# Minibinder mutations against a non-heme iron oxygenase ferredoxin subunit

The target was a non-heme iron oxygenase ferredoxin subunit from Actinomycetota.

Target sequence: MSDKTVVSLCALDDLEDGGVRRFEIGNVELAVIRIGDDVYVLEDRCSHKDVPLSTGEVDADECQLVCSLHGAAFDLETGEAATLPATRPVPIYEIRVADGDVSVVLP

Starting binder: NPFLLSPPEAREVIRRRLLREGFSPEIADVAADLMREAYERARRAGVKVPAETFMLRALRRGLRVARRLRREAAQ

A model of the two together, with the target as the first chain:
Amino acid sequence: MSDKTVVSLCALDDLEDGGVRRFEIGNVELAVIRIGDDVYVLEDRCSHKDVPLSTGEVDADECQLVCSLHGAAFDLETGEAATLPATRPVPIYEIRVADGDVSVVLP
Amino acid sequence: NPFLLSPPEAREVIRRRLLREGFSPEIADVAADLMREAYERARRAGVKVPAETFMLRALRRGLRVARRLRREAAQ
Repeated sequence: MSDKTVVSLCALDDLEDGGVRRFEIGNVELAVIRIGDDVYVLEDRCSHKDVPLSTGEVDADECQLVCSLHGAAFDLETGEAATLPATRPVPIYEIRVADGDVSVVLP
Repeated sequence: NPFLLSPPEAREVIRRRLLREGFSPEIADVAADLMREAYERARRAGVKVPAETFMLRALRRGLRVARRLRREAAQ
């Protein structure tokens, strides 16, 4: 097993319900999404265009993040493209929420 | 992931919770079927959270779907 680095991001209460927030940890750009008590983490780059996904809109009912530029949607659990024009997935990251703190696991 | 429920098991957990929350059997069945499919896709893509968290996400997502279906049915 390779060693992994756990990085503290914020308190859960710092995240807007139904919102997305950008984090930069070293060379890794993260889009962190909160829906109720659930948190998801994607790489903050639309695979269709070079735009941050964090500028997009969360669709809580569909569990997707919609890119601001062309409306391309990505599934929050898988990173898979849900709508054209996007076809390539966006990387997802392991997230931990414990004792009101949100952290990400980086390779 | 040795502790993940199978998609049929997850469906049943979600269906029972929806019935307990007061949703009709019709809505509970449709929402649970939709969640079985989403759960299966997420498992195949790779689970990156603890199994309990993965199931809780599926459950809470199922509740949101059921509320939407009820809203649409109420017209």

All structures and outcomes here are computer predictions, not laboratory measurements.

## P7→D and K48→R

Binder P7, in helix 1, had no stable target contact, while loop residue K48 lay against the target's I92. This variant was predicted to bind more weakly than the starting design, which remained the template. It could not be placed reliably on the target. Arginine kept the charge, so its bulkier tip or the loss of proline's rigidity may have mattered.

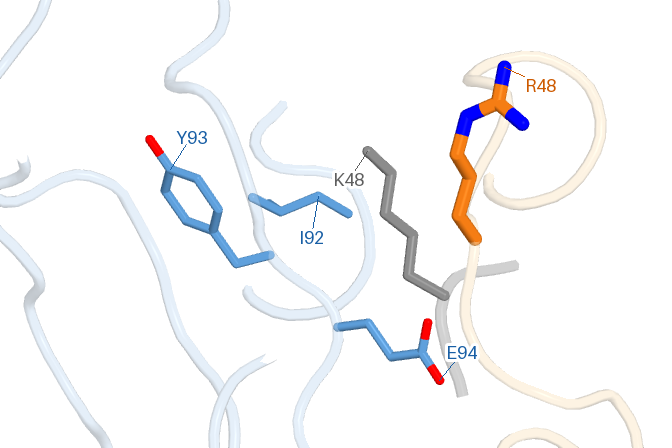
K48→R near target I92, Y93 and E94, with the old side chain gray, the new one orange and target residues blue. These views use one predicted model apiece and draw its polar contacts as dashes; the discussion ignores those that don't recur across predictions.

## A10→F and A45→F

Binder A10, in helix 1, made no lasting target contact, and A45, in helix 2, touched the target's T78. Predicted binding improved, and this variant became the template.

F45 covered target T78 and E80, while F10 stayed off the interface. Binder R41 also gained a salt bridge to target D75, V47 reached E77, and R61 hydrogen-bonded to the D61 backbone. The ring at 45 plausibly filled space that alanine left empty, although F10 may have helped indirectly.

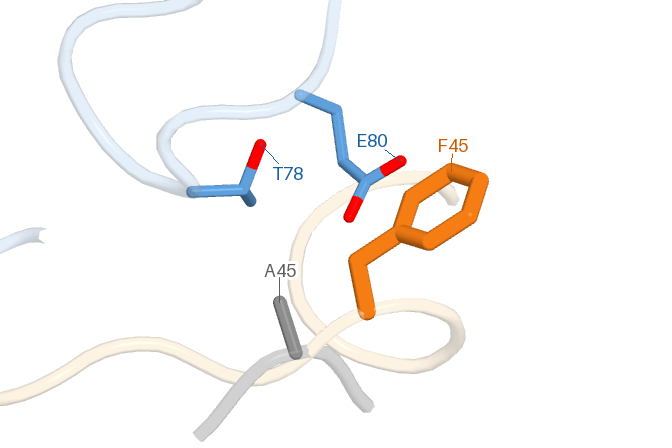
A45→F beside target T78 and E80.

## L34→A, A58→K, L59→V and R61→H

Binder L34, in helix 2, and A58 and L59, in helix 3, had no regular target partners. R61, also in helix 3, touched target E62 and C63 and hydrogen-bonded to the D61 backbone. The variant was predicted to bind more tightly, so all four mutations entered the template.

K58 formed a salt bridge with target E77, and H61 kept the C63 contact and backbone bond but left E62. A34 and V59 remained off the interface. Binder R64 gained a hydrogen bond to the target's A60 backbone, while R60 lost touch with D37. The new charge pair was an appealing explanation, but it was not tested alone.

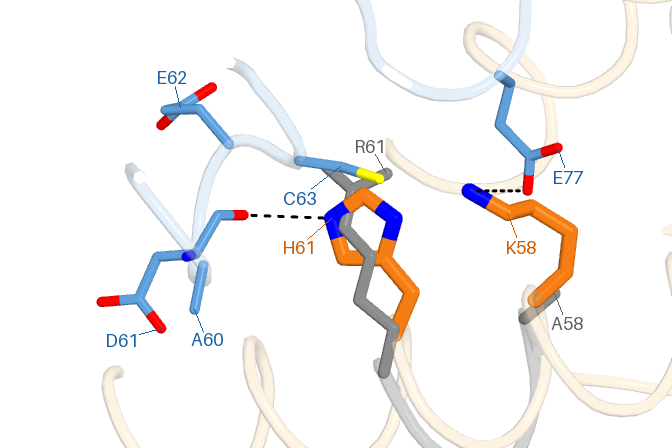
R61→H and A58→K with target A60, D61, E62, C63 and E77.

## A42→L, L56→A, K58→I and R64→V

Binder A42, in helix 2, grazed target T78, and L56, in helix 3, had no steady partner. K58 paired with target E77, while R64 met I35 and the A60 backbone. Predicted binding was sharply reduced, with no dependable placement. Isoleucine cannot form a salt bridge and valine has no side-chain hydrogen-bond donor, so these were the likelier causes.

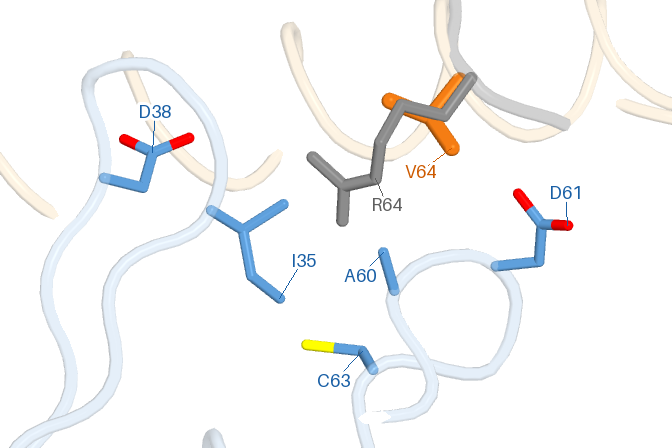
R64→V overlaid on the template's pose, near target I35, A60 and D61.

## F45→N, K48→N, R57→E and H61→Y

Binder F45 covered target T78 and E80, K48 ran along I92, Y93 and E94, and H61 met D61 and C63. R57, in helix 3, lay against target D38 and Y40, hydrogen-bonded to the V39 backbone and formed a salt bridge with E77.

The combination was predicted to be highly damaging, and the model settled on no clear arrangement. Glutamate at 57 would probably be repelled by target D38 and E77, though the other mutations could also have contributed.

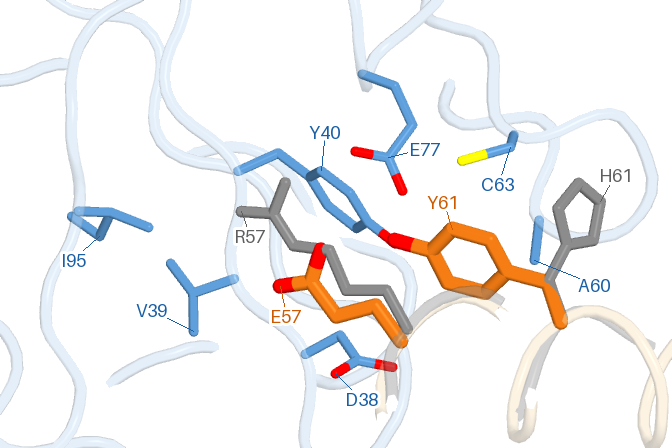
R57→E and H61→Y overlaid on the template's pose, near target D38, Y40, C63 and E77.

## R57→Q and R64→K

Binder R57 linked target D38, V39, Y40 and E77, and R64 spanned I35 and A60. By the model, this variant was far less likely to bind, and its position was uncertain. Glutamine is polar but neutral, and lysine is positive but shorter than arginine. Either may have missed arginine's combination of reach, charge and hydrogen bonding.

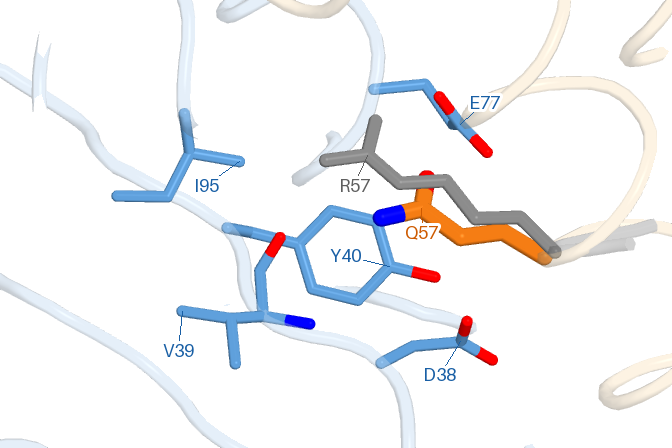
R57→Q overlaid on the template's pose, near target D38, V39, Y40 and E77.

## K48→R, M55→Y, K58→N and H61→R

Binder K48 touched target I92 through E94, K58 paired with E77, and H61 met D61 and C63. M55, in helix 3, had no consistent partner. These mutations were predicted to diminish binding greatly.

R48 retained only target I92, N58 merely brushed E77, and Y55 gained nothing. R61 still touched C63 but bonded to the E62 backbone instead of D61's, and binder R64 lost its bond to A60. These scattered losses may have added up.

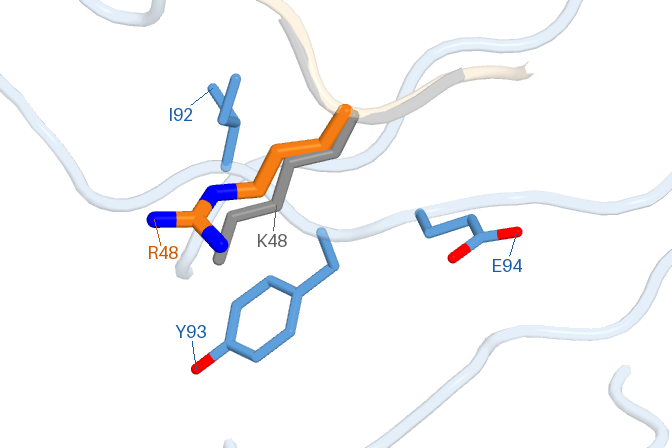
K48→R beside target I92, Y93 and E94.

## R57→H and K58→N

Both of these binder residues formed salt bridges with target E77, and R57 also reached D38, V39 and Y40. The variant was predicted to bind much more weakly and had no trustworthy pose. Two shorter, largely neutral side chains probably left E77 without a countercharge.

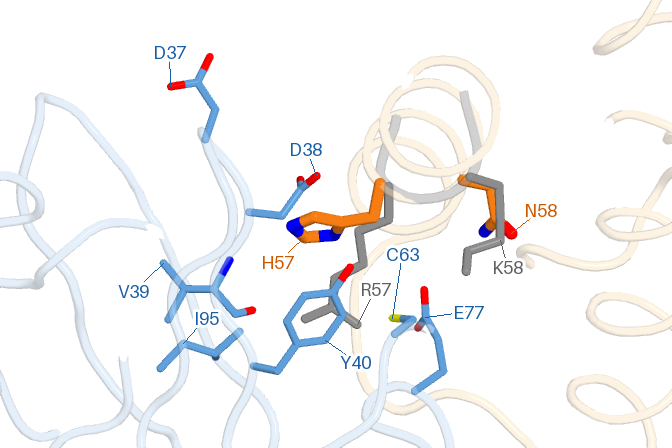
R57→H and K58→N overlaid on the template's pose, near target D38, Y40 and E77.

## R64→D and V65→T

In helix 3, binder R64 contacted target I35 and A60, while V65 skimmed D61. Predicted binding fell steeply, and the placement was unresolved. Aspartate seemed the bigger liability, since it could not donate the backbone hydrogen bond and brought negative charge to an acidic surface.

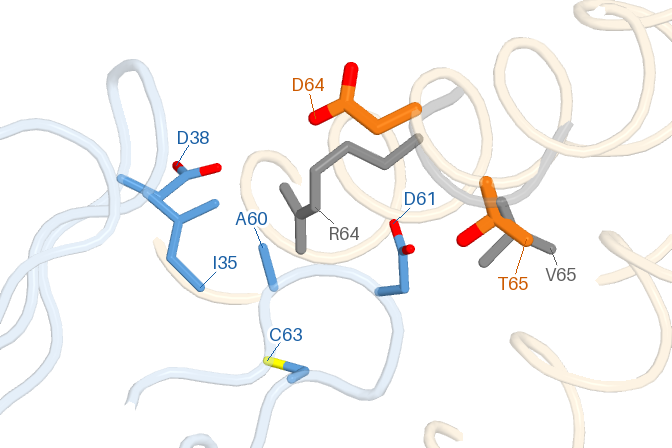
R64→D and V65→T overlaid on the template's pose, near target I35, A60 and D61.

## R57→Y and R68→W

Binder R57 sat among target D38, V39, Y40 and E77. Farther along helix 3, R68 rested on target D61 and formed a salt bridge with it. The pair was predicted to be severely damaging, leaving no credible pose. Aromatic bulk apparently could not substitute for charge pairing at one or both sites.

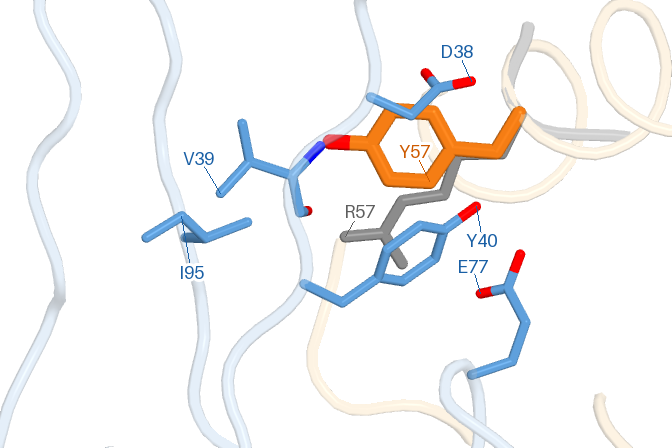
R57→Y overlaid on the template's pose, near target D38, V39, Y40 and E77.

## V47→I and K58→M

Binder V47, in the loop, and K58 both touched target E77, the lysine through a salt bridge. The model rated this variant much less likely to bind and could not position it with confidence. Methionine roughly preserves lysine's shape without its charge, which suggested that the charge mattered, though I47 might also have crowded the site.

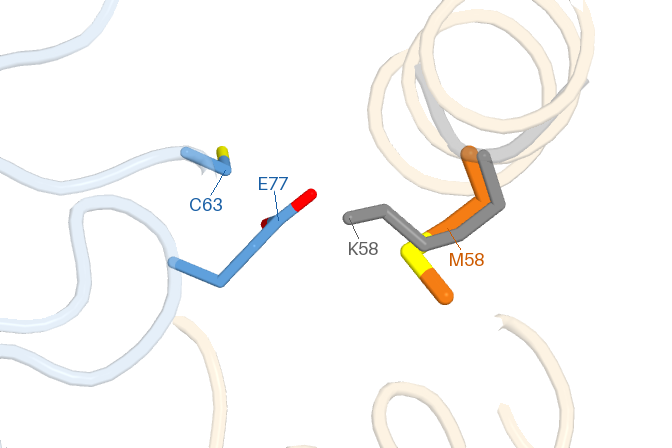
K58→M overlaid on the template's pose, near target C63 and E77.

## R41→F, F54→Y, R57→H and R60→M

Binder R41, in helix 2, by now only brushed target D75 and T78. In helix 3, F54 leaned on target E77, R57 linked E77 with D38 through Y40, and R60 formed a salt bridge with D38. Predicted binding was greatly reduced, and no reliable complex emerged. Removing three arginines probably weakened attraction to the acidic surface.

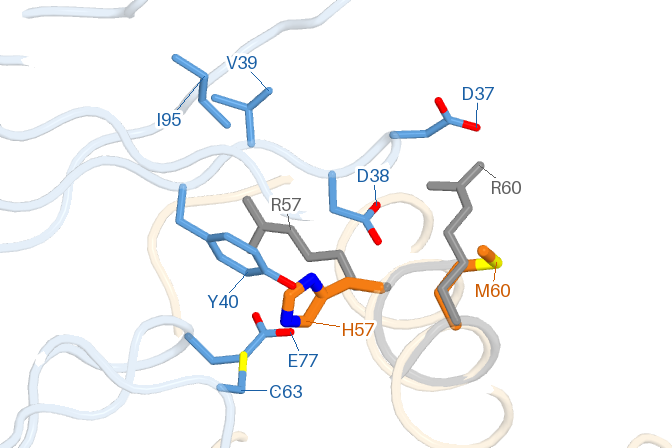
R57→H and R60→M overlaid on the template's pose, near target D37, D38, Y40 and E77.

## F54→A and R60→Q

Binder F54 rested against target E77, and R60 paired with D38. Much weaker binding was predicted, with the binder's location in doubt. Alanine may have left a gap beside E77, while glutamine could not replace the salt bridge.

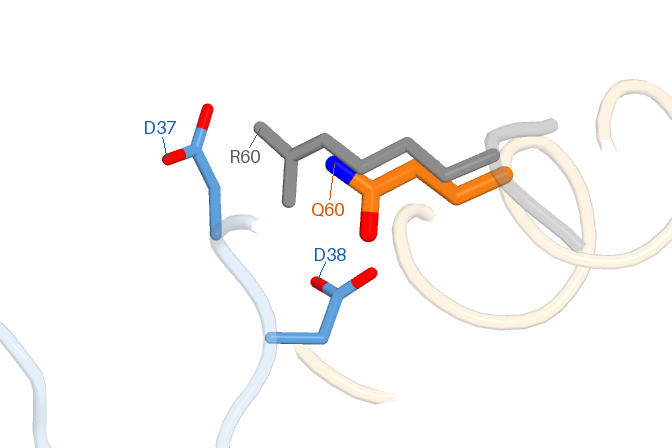
R60→Q overlaid on the template's pose, near target D37 and D38.

## P50→S and L56→S

Neither binder P50, in the loop, nor L56, in helix 3, touched the target consistently. The mutations were predicted to boost binding and were carried into the template. Neither serine made a stable target contact, so the contacts did not explain the gain. A subtle adjustment of the loop or helix was possible.

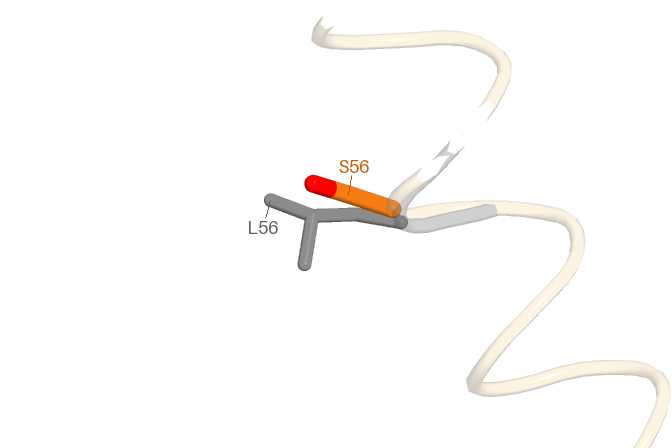
L56→S, with no target residue near enough to be drawn.

## V47→L and H61→N

Binder V47 touched target E77, while H61 lay on C63 and bonded to the D61 backbone. This variant was predicted to bind far more weakly.

L47 lost target E77, and N61 kept the hydrogen bond but lost C63. Binder R64 also lost its bond to target A60, although V65 gained contact with D61. Preserving the hydrogen bond at 61 was apparently not enough when the surrounding fit loosened.

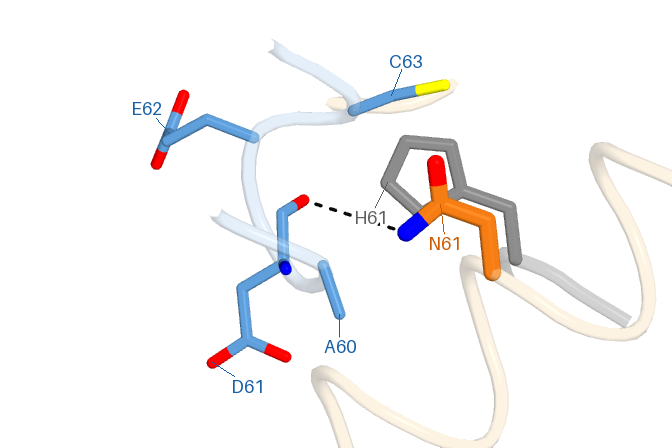
H61→N with target A60, D61, E62 and C63.

## F45→W, K48→I, F54→Q and R57→T

Binder F45 covered target T78 and E80, K48 touched I92 through E94, and F54 and R57 met E77, with R57 also reaching D38 through Y40. Predicted binding dropped heavily, and no convincing pose remained. Threonine was probably too short to replace R57, but with so much of the interface altered, no single cause could be assigned.

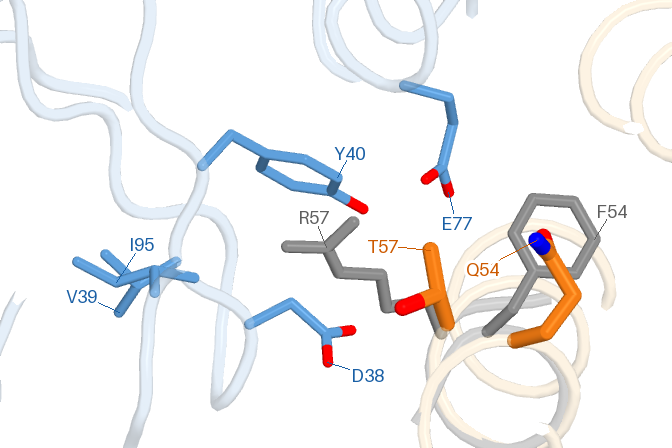
R57→T and F54→Q overlaid on the template's pose, near target D38, Y40 and E77.

## R41→H and K48→W

Binder R41 lightly touched target D75 and T78, and K48 extended along I92, Y93 and E94. The model judged this variant far less likely to bind.

H41 nevertheless contacted target D75, T78 and E80 and hydrogen-bonded to T78, while W48 kept I92 and E94 but lost Y93. Losing two positive charges, or fitting a rigid ring into the loop, may have outweighed the added contacts.

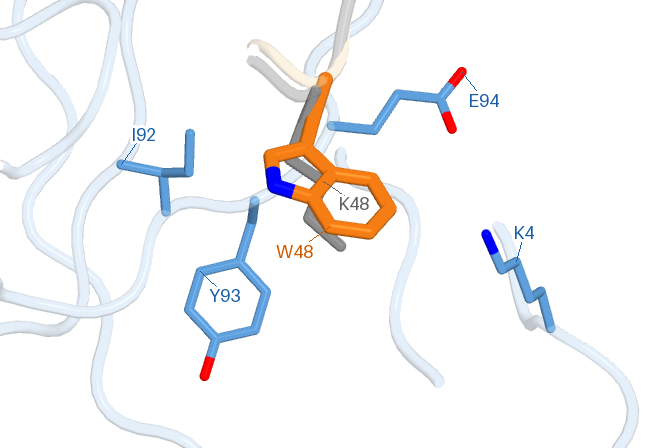
K48→W with target K4, I92, Y93 and E94.

## R57→Q and R68→W

Binder R57 engaged target D38, V39, Y40 and E77, and R68 paired with D61. These mutations were predicted to be very damaging, and the model found no secure placement. Each removed a salt-bridge partner, a likely cost even though neither was tested alone.

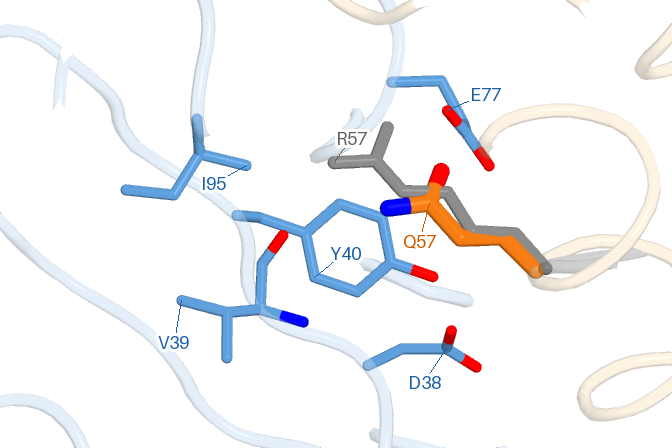
R57→Q overlaid on the template's pose, near target D38, V39, Y40 and E77.

## F54→L and R60→K

Binder F54 lay against target E77, while R60 touched D37 again and formed its salt bridge with D38. Predicted binding was strongly reduced.

K60 kept the salt bridge but lost target D37. L54 only grazed E77, and binder K58 lost its salt bridge there despite being unchanged. The phenylalanine ring may have helped hold that charge pair in place.

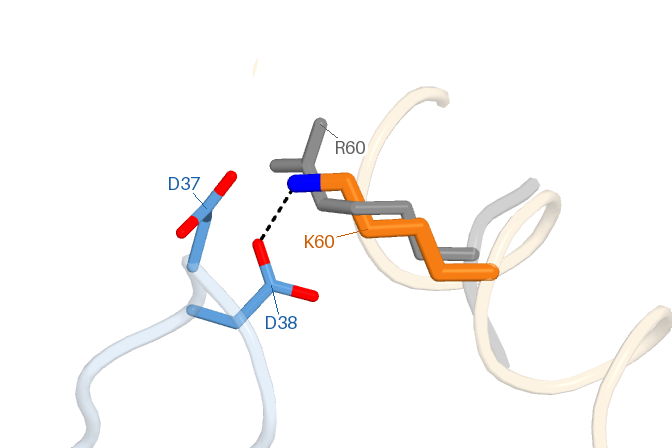
R60→K beside target D37 and D38.

## The final design

The best design was the variant that introduced P50→S and L56→S, which also carried A10→F, L34→A, A45→F, A58→K, L59→V and R61→H. It was predicted to bind far more tightly than the starting binder, with a confidently modelled interface.

Final binder: NPFLLSPPEFREVIRRRLLREGFSPEIADVAADAMREAYERARRFGVKVSAETFMSRKVRHGLRVARRLRREAAQ

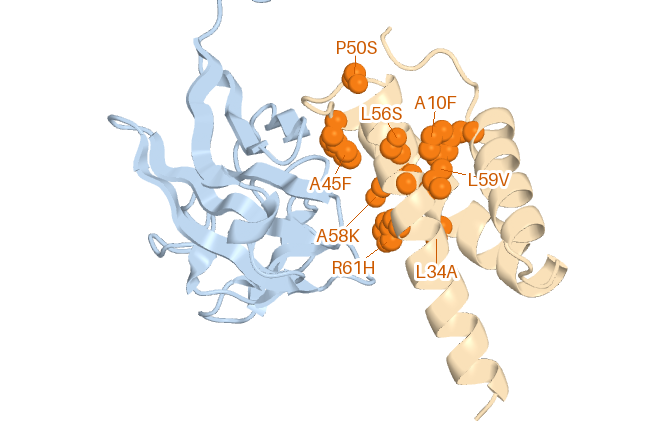
The final complex, with the target pale blue, the binder pale orange and side chains that differ from the start as orange spheres.

## What this target wants from a binder

The predictions favored long, positive side chains along helix 3, facing the target's acidic residues. Binder R57 and K58 paired with target E77, R60 with D38, and R68 with D61. R57 also contacted target D38 and Y40 and bonded to the V39 backbone, and every variant that replaced it fared much worse.

The model also favored side chains that combined a backbone hydrogen bond with close packing: binder H61 at target D61 and C63, and R64 at A60 and I35. The remaining interface came from phenylalanines at binder 45, over target T78 and E80, and at 54, beside E77. In the loop, compact V47 met target E77 and flexible K48 followed I92 through E94.

The predictions argued against neutralizing or reversing the positive charges, shrinking F54 or enlarging the loop residues at 47 and 48. Even variants with lysine–arginine swaps lost ground. Because mutations always came in groups, these preferences remained inferences rather than isolated effects.